Notebook on a nanobody against the bacterial transposon protein TraB

Target, conjugative transposon protein TraB from Bacteria (possibly one domain of it): MKLRNRKEPEETMAEMASYAEQYLKPVEIDRRGCVYISKRNHEILCSLIRSINQKGLTIGGYIDNVITEHLEQHKAEINHIYRRERNDLI
Starting design, a nanobody of 125 residues: QVQLVESGGGSVQAGGSLRLSCAASGRTDNIVLMAWFRQAPGKERENVAVIFVSNDFTYYAESVKGRFTISRDNAKNTVYLQMNSLKPEDTAVYYCAALQRDPDSPEPYSYNVYWGQGTQVTVSS

Modelled complex:
């Protein structure tokens, strides 16, 4: 990577590209779970996904991309909380 | 490894139109987006428009929205900027840029950036 530490044109382009590749990629979900999200967030995502109009990109796929990245980014914290709760019974 | 060649710049009167072209050649696989930037005298280089290669989704700077259109041809390695209703404020050197995923980097989302040499656009009152 040859981007600078400042907000340069190259950095802006890289941020746009990395977001699209990370979150706007089509996702095939073979085993599904159901959850409710806020109506406000659902409406925002509907508008976003329609605007992008990318084949294979669904609201569910986008949400799954976001959750996958969140879990990976915070793997250490999540695992610490999980193990702490199992070990903190006196 | 990617060469970008701009063309189509020149001088026009306010209200006129120009069409810029940018042809990419060389190792053009994995280009993720192409863009137009411009730099006016005494100012920082600024993004004008972006097009994503996979789905043709576009972005525009607010100052050019509704007047400029970025597009690609079927060859997928040439990008255009149609500039309509030109204003003296649009006078700048216009640069084509391409962002390519770096296949040699172990980091996810690592990119190589390529720039053209620029083409002058001059809009007189």
């Amino acid at each position: 990577m040859k981007l600078r530490n400042r907000k340069e044109p190259e950095e802006t382009m890289a941020e746009m590209a990395s977001y699209a590749e990370q979150y706007l990629k089509p996702v095939e979900i073979d085993r599904r779970g159901c959850v409710y999200i806020s109506k406000r967030n659902h409406e925002i995502l509907c508008s976003l996904i329609r605007s992008i109009n990318q084949k294979g990109l669904t609201i569910g796929g986008y949400i799954d991309n976001v959750i996958t990245e969140h879990l990976e980014q915070h793997k250490a914290e999540i695992n610490h909380i999980y193990r702490r709760e199992r070990n903190d019974l006196i | 490894q990617v060469q970008l060649v701009e063309s189509g710049g020149g001088s026009v009167q306010a209200g006129g139109s120009l069409r810029l072209s940018c042809a990419a050649s060389g190792r053009t696989d994995n280009i993720v987006l192409m863009a137009w930037f411009r730099q006016a005298p005494g100012k920082e280089r600024e993004n004008v428009a972006v097009i994503f290669v996979s789905n043709d989704f576009t972005y525009y700077a607010e100052s050019v929205k509704g007047r400029f259109t970025i597009s690609r041809d079927n060859a997928k390695n040439t990008v255009y900027l149609q500039m309509n209703s030109l204003k003296p404020e649009d006078t700048a050197v216009y640069y084509c840029a391409a962002l390519q995923r770096d296949p040699d980097s172990p980091e996810p989302y690592s990119y190589n950036v390529y720039w053209g040499q620029g083409t002058q656009v001059t809009v007189s009152s």

Residues are numbered sequentially along each chain as shown, not by an antibody numbering scheme. The structures and the binding effects below are all computed, and no experiment has yet tested them.

The site on the target is mostly helical. One stretch, from Pro9 to Gln22, offers a greasy strip (Met13, Ala14, Met16, Ala17, Ala20) with acidic Glu10 and Glu21 beside it. A second patch, around Ile52, Asn53 and Gln54, is more polar. In the starting design, the nanobody's Leu33, Phe37, Ala97 and Leu99 pack against the target's Met13, while its Val50, Phe52 and Tyr59 lie against Met16. Its Arg101 forms a salt bridge with the target's Glu21, and its Tyr111 both packs on and hydrogen-bonds to that part of the helix. The starting design is the first incumbent.

The first mutant carries one replacement in CDR2, p.Phe57Gly. The predicted effect is neutral, and the incumbent stays. Phe57 packs on the target's Ile52; Gly57 makes only slight contact with Ile52 and Gln54. The phenyl ring probably contributes little here, since removing it costs nothing noticeable in the prediction.

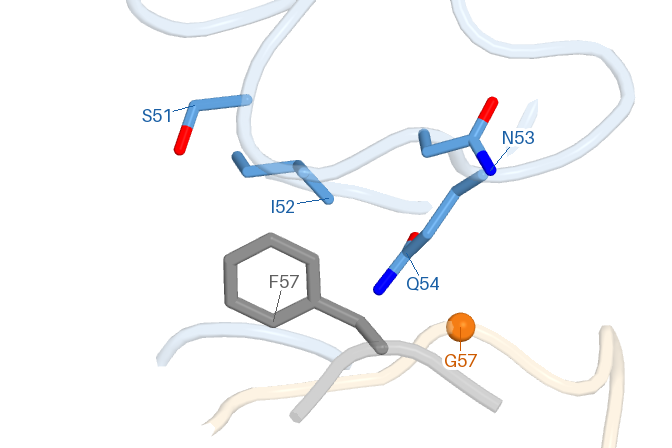
p.Phe57Gly, with the old side chain in gray, the new residue in orange and the target's Ser51, Ile52, Asn53 and Gln54 in blue. Throughout, dashed lines are the polar contacts of just the one model drawn; the discussion ignores those that don't recur across predictions.

The next mutant pairs p.Val50Tyr in CDR2 with p.Tyr109Asn in CDR3. It is a poorer predicted binder, and the incumbent is kept. Val50 packs on the target's Met16, and Tyr109 on Ser18, Glu21 and Gln22. The model places neither new side chain reliably. Tyrosine may be too bulky for the space valine fills, but the two replacements come together, so the loss can't be assigned to either.

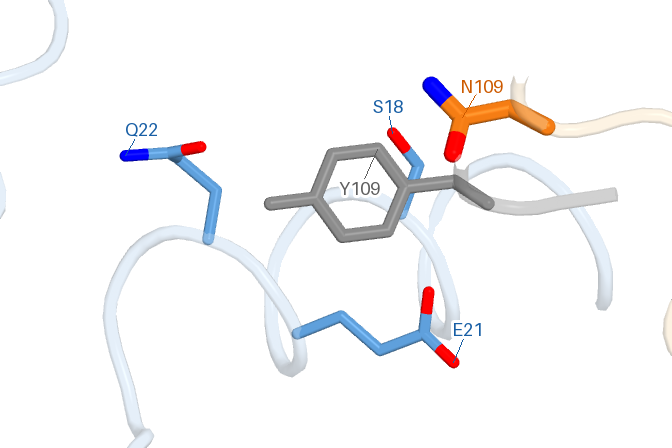
p.Tyr109Asn beside the target's Ser18, Glu21 and Gln22.

p.Phe52Trp, also in CDR2, is the only replacement in the following mutant. It is predicted to weaken binding and is not carried forward. Phe52 lies against the target's Met16 and Ala20, whereas the position of Trp52 is uncertain in the model. Tryptophan is larger than phenylalanine, and the extra bulk may not fit.

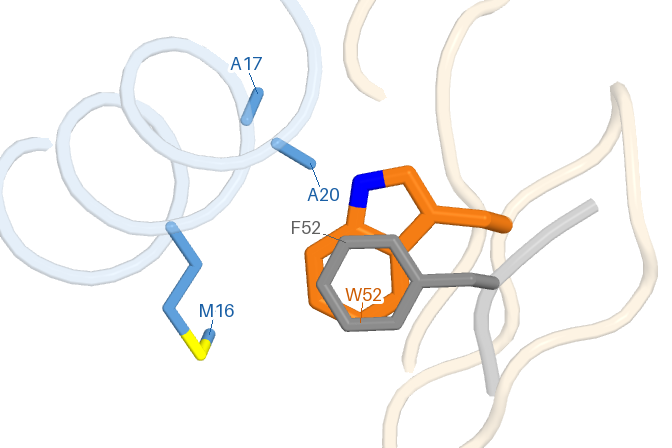
p.Phe52Trp near the target's Met16, Ala17 and Ala20.

Another single replacement follows in CDR2: p.Asn55Leu. This mutant is predicted to strengthen binding and becomes the new incumbent. Asn55 packs on and hydrogen-bonds to the target's Gln54. Leu55 gives up that hydrogen bond but still packs on Gln54 and adds Ala20, while the backbone of the neighboring Asp56 now hydrogen-bonds to Gln54. A greasy side chain probably suits the alanine better than an amide does.

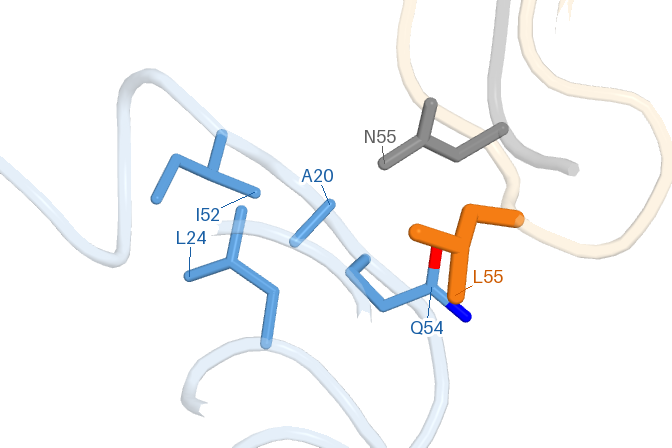
p.Asn55Leu with the target's Ala20, Leu24, Ile52 and Gln54.

In CDR1, the incumbent then takes p.Leu33Arg. The result is a far poorer predicted binder, and the incumbent stands. Leu33 packs on the target's Met13 and Ala17, in the middle of the greasy strip, and the model finds no dependable place for Arg33. A likely reason is that a charged side chain is poorly matched to such nonpolar surroundings.

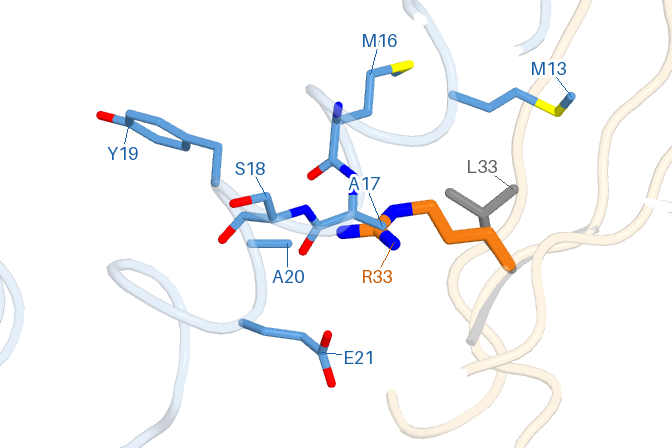
p.Leu33Arg, laid onto the earlier design's pose, with the target's Met13, Met16, Ala17, Ser18, Tyr19, Ala20 and Glu21.

Position 52 comes up again, this time as p.Phe52Gly. Binding is predicted to diminish, so the incumbent is unchanged. Phe52 now packs on the target's Met16, Ala17 and Ala20; Gly52 holds no lasting contact with the target, and the nanobody's Trp115 also loses its packing on Met13. With no side chain, glycine probably leaves this greasy surface uncovered.

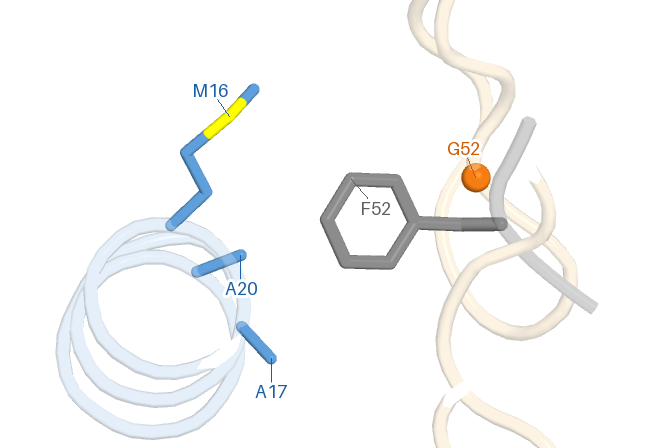
p.Phe52Gly at the target's Met16, Ala17 and Ala20.

The next mutant has p.Val113Arg, near the end of CDR3. The predicted effect is negative, and the replacement is dropped. Both Val113 and Arg113 pack on the target's Glu10, and no salt bridge appears for the arginine. Meanwhile Tyr111 loses contact with Ala14, and Trp115 with Pro9 and Met13. The larger, charged side chain may disturb these neighbors, which would outweigh any attraction to the glutamate.

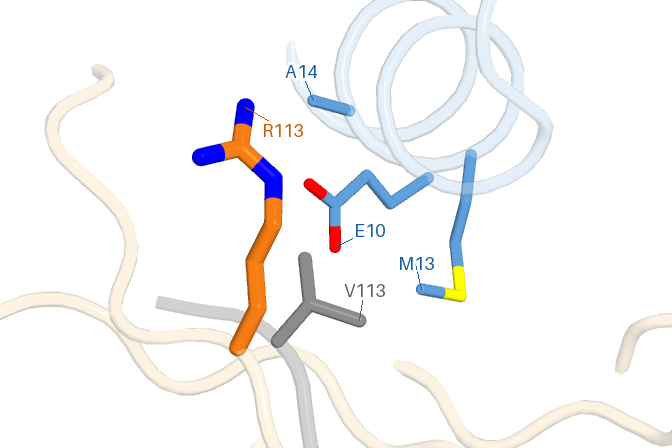
p.Val113Arg close to the target's Glu10, Met13 and Ala14.

Position 57 returns with p.Phe57Leu. Predicted binding is about unchanged, and the incumbent remains. Phe57 here makes only light contact with the target's Ile52 and Gln54. Leu57 packs on Leu24 and Gln54, but the nanobody's Tyr109 lets go of Glu21. The gain and the loss may roughly cancel.

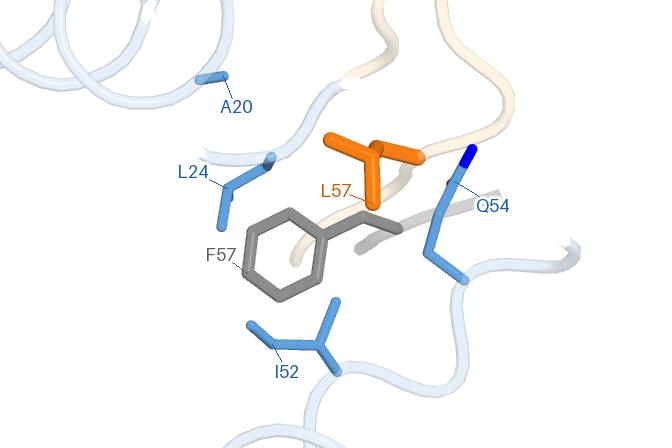
p.Phe57Leu by the target's Ala20, Leu24, Ile52 and Gln54.

Four replacements arrive together in the following mutant: p.Ser54Glu, p.Leu55Asn and p.Phe57Gly in CDR2, and p.Glu107Asp in CDR3. It is a poorer predicted binder, and none of them is kept. Leu55 packs on the target's Ala20 and Gln54 and Phe57 only grazes Ile52 and Gln54, while Ser54 and Glu107 have no stable contact. All four new residues are placed without confidence. Losing the greasy Leu55 may contribute, as p.Asn55Leu alone has the opposite predicted effect, but this mutant doesn't separate the four.

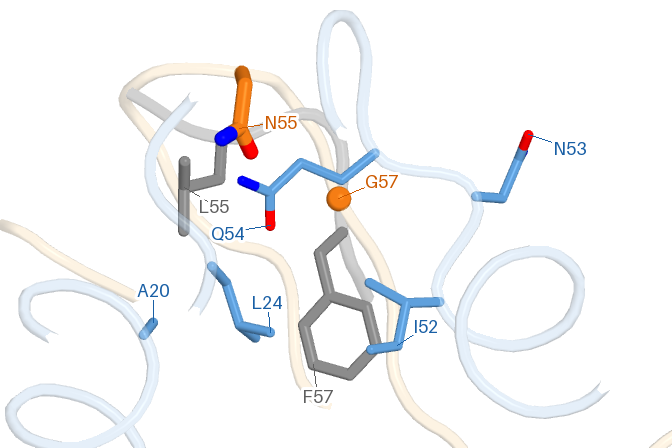
p.Leu55Asn and p.Phe57Gly with the target's Ala20, Leu24, Ile52, Asn53 and Gln54.

p.Tyr109Thr, in CDR3, is next and stands alone. The mutant is predicted to bind about as well as the incumbent, which holds its place. Tyr109 packs on the target's Ser18, Glu21 and Gln22; the smaller Thr109 just reaches Ser18. Tyr111 also loses its packing on Ser18 and its hydrogen bond to that residue's backbone. The contacts don't explain why so much can go at so little predicted cost.

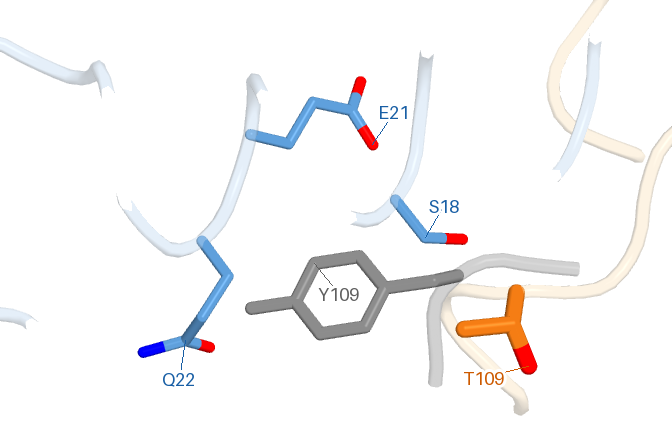
p.Tyr109Thr facing the target's Ser18, Glu21 and Gln22.

A CDR1 replacement, p.Val32Ile, is joined by p.Asp56Gly in CDR2. The pair has no clear predicted effect, and the incumbent stays. Val32 packs on the target's Glu21, and the slightly larger Ile32 adds Ala17. Gly56 loses the backbone hydrogen bond that Asp56 makes to Gln54, and Phe52 loses its contact with Ala17. Small gains and losses may offset each other, though the two replacements can't be judged separately.

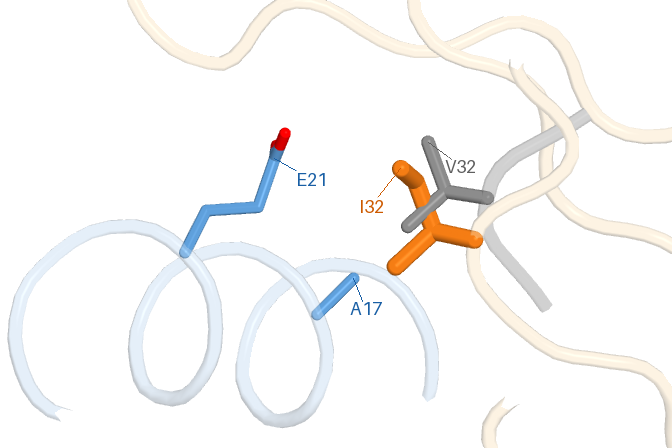
p.Val32Ile against the target's Ala17 and Glu21.

The next mutant combines p.Phe52Leu and p.Phe57Gly in CDR2 with p.Leu99Ala and p.Arg101Lys in CDR3. It is a better predicted binder and replaces the incumbent. Phe52 packs on the target's Met16, Ala17 and Ala20, while Leu52 keeps only Ala20. Gly57, like Phe57, makes slight contacts around Ile52 and Gln54. Leu99 packs on Met13, which Ala99 merely brushes, and Lys101 preserves the salt bridge to Glu21. Elsewhere, Val32 gains Ala17, Leu33 gains Met16 and Ala35 gains Met13, while the hydrogen bonds from Asp56 to Gln54 and from Tyr111 to the backbone of Ser18 disappear. The smaller side chains may let CDR1 settle closer, but the credit can't be divided among the four.

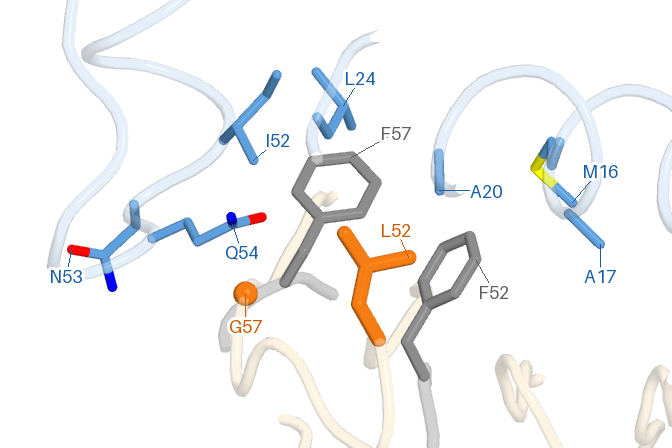
p.Phe52Leu and p.Phe57Gly near the target's Met16, Ala17, Ala20, Leu24, Ile52, Asn53 and Gln54.

p.Ser54Ala is a single replacement in CDR2. The predicted effect is neutral, and the incumbent remains. Neither Ser54 nor Ala54 has a stable contact with the target, which fits the lack of change. The framework residue Glu44 gains packing on the target's Arg6, with no clear benefit to predicted binding.

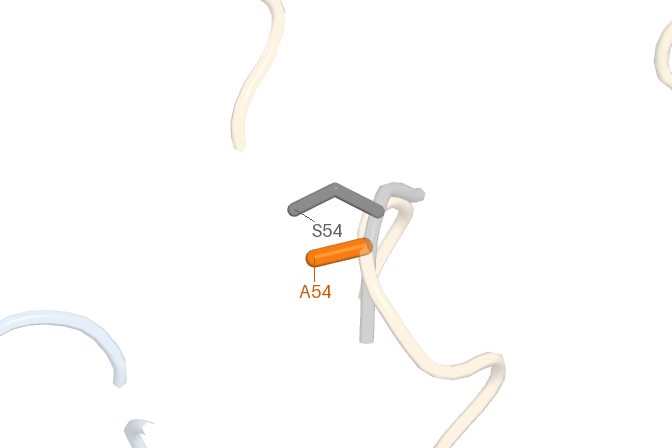
p.Ser54Ala, where no target residue is close enough to be drawn.

Another group of four spans three loops: p.Val32Thr, p.Leu55Val, p.Gly57Ser and p.Tyr111Phe. The mutant is predicted to weaken binding, so the incumbent is retained. Val32 packs on the target's Ala17 and Glu21; Thr32 only skims Ala17. Leu55 packs on Leu24, Lys25 and Gln54, and Val55 on Pro26 and Gln54. Ser57 gains packing on Gln54. Phe111 still packs on Ala17, Ser18 and Glu21 but loses Ala14 and the hydrogen bond to Glu21, as expected without tyrosine's hydroxyl. Thr58 also loses its backbone hydrogen bond with Ile52, despite new contacts from Glu44 to Arg6 and Tyr109 to Glu69. Which replacement does the damage is unresolved.

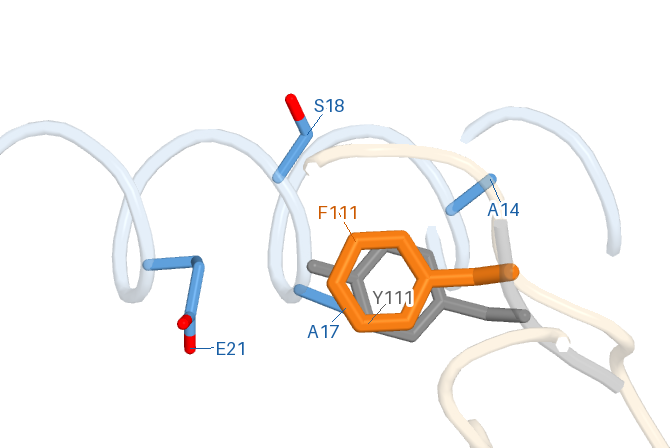
p.Tyr111Phe beside the target's Ala14, Ala17, Ser18 and Glu21.

The following mutant joins p.Asp56Gly in CDR2 to p.Lys101Arg in CDR3, the latter restoring the starting residue. It is predicted to boost binding and becomes the incumbent. Asp56 and Gly56 both touch the target's Asn53 only lightly, and Lys101 and Arg101 both form the salt bridge with Glu21. Leu55 shifts its packing from Leu24 to Pro26. These modest changes don't account for the gain, and the pair leaves its source open.

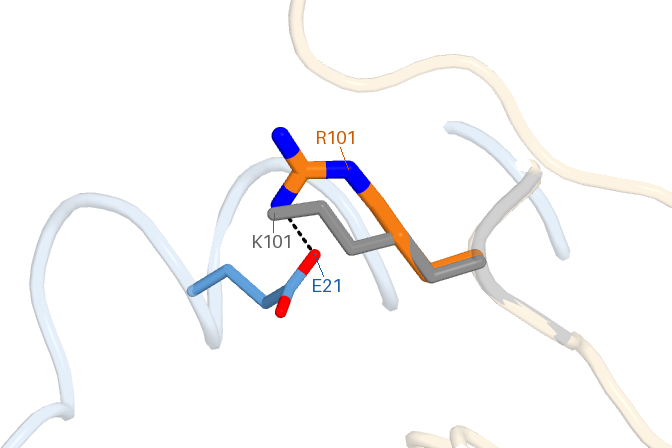
p.Lys101Arg with the target's Glu21.

In CDR3, p.Ala97Met comes next. This is a poorer predicted binder, and the incumbent keeps alanine. Ala97 and Met97 both pack on the target's Met13, but with methionine present Leu33 and Ala35 lose their contacts with Met13, and Arg45 loses Pro9. The longer side chain probably crowds its neighbors away from the helix.

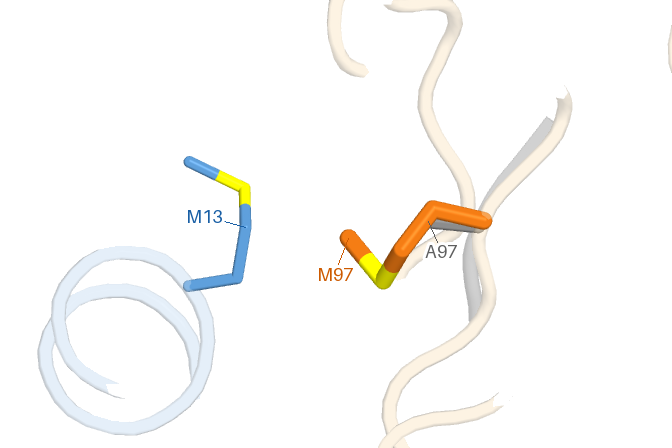
p.Ala97Met next to the target's Met13.

One more CDR2 replacement is p.Tyr59Gly. The predicted effect is positive, and the mutant becomes the incumbent. Tyr59 packs on the target's Met16 in the starting design but has no stable contact in the latest incumbent, and Gly59 has none either. The contacts therefore don't explain the improvement.

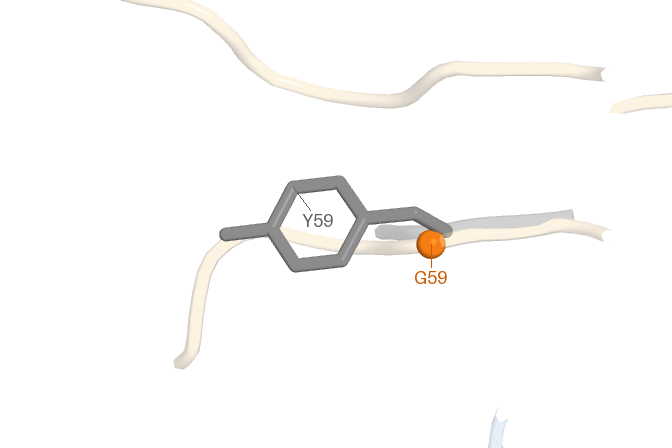
p.Tyr59Gly, where no target residue is close enough to be drawn.

This last incumbent is the overall best, and it is predicted to bind far better than the starting design. It differs from the start by p.Phe52Leu, p.Asn55Leu, p.Asp56Gly, p.Phe57Gly, p.Tyr59Gly and p.Leu99Ala; position 101 is arginine again. Confidence in its modeled interface is moderate.

Final design: QVQLVESGGGSVQAGGSLRLSCAASGRTDNIVLMAWFRQAPGKERENVAVILVSLGGTGYAESVKGRFTISRDNAKNTVYLQMNSLKPEDTAVYYCAAAQRDPDSPEPYSYNVYWGQGTQVTVSS

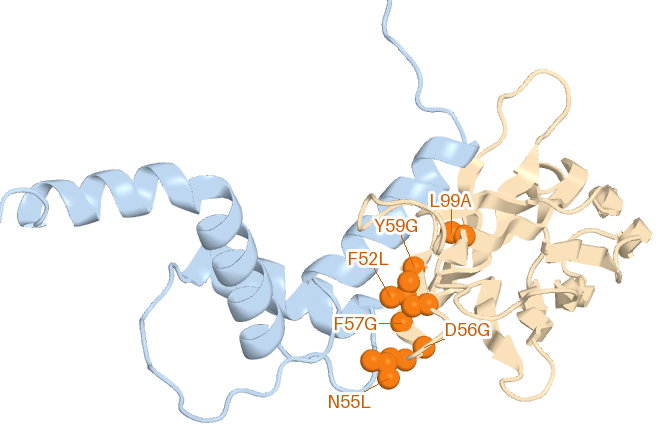
The whole final complex, with the target in pale blue, the binder in pale orange and the side chains that differ from the start as orange spheres.

What does this target want from a binder? Against the greasy strip around Met13, Met16 and Ala17, the predictions favor compact, nonpolar side chains. Leu33 is the clearest case, since arginine there brings a large predicted loss. Ala97 is best left small, and Val113 is favored over arginine even with the target's Glu10 nearby. Val50 looks worth keeping, though its only replacement was tried alongside another. The framework residues Phe37, Arg45 and Trp115 extend the contact toward Pro9 and Met13, but no mutant changes them, so their importance is inferred from contacts alone.

At position 52, tryptophan and glycine each weaken predicted binding, while leucine appears within a favorable group; a mid-sized greasy side chain is a reasonable choice. At position 55, leucine is favored over asparagine. Valine and a return to asparagine both occur in unfavorable groups, which agrees with keeping leucine but doesn't prove it.

Near the target's Glu21, a positive charge at position 101 is sensible: arginine and lysine both keep the salt bridge, and their separate merits are unresolved. Tyr111 offers packing plus a hydrogen bond to the same glutamate, so keeping its hydroxyl seems prudent, though phenylalanine was never tried by itself. Tyr109 is less critical, as threonine does about as well in the prediction.

The rest of CDR2 needs little bulk. Position 57 tolerates phenylalanine, leucine or glycine, and position 54 tolerates alanine. Glycine at 59 is favored for reasons the contacts don't show, and glycine at 56 is acceptable, with its own benefit unproven. Above all, the predictions advise against placing charge in the greasy strip, or extra bulk where small residues let their neighbors reach the helix.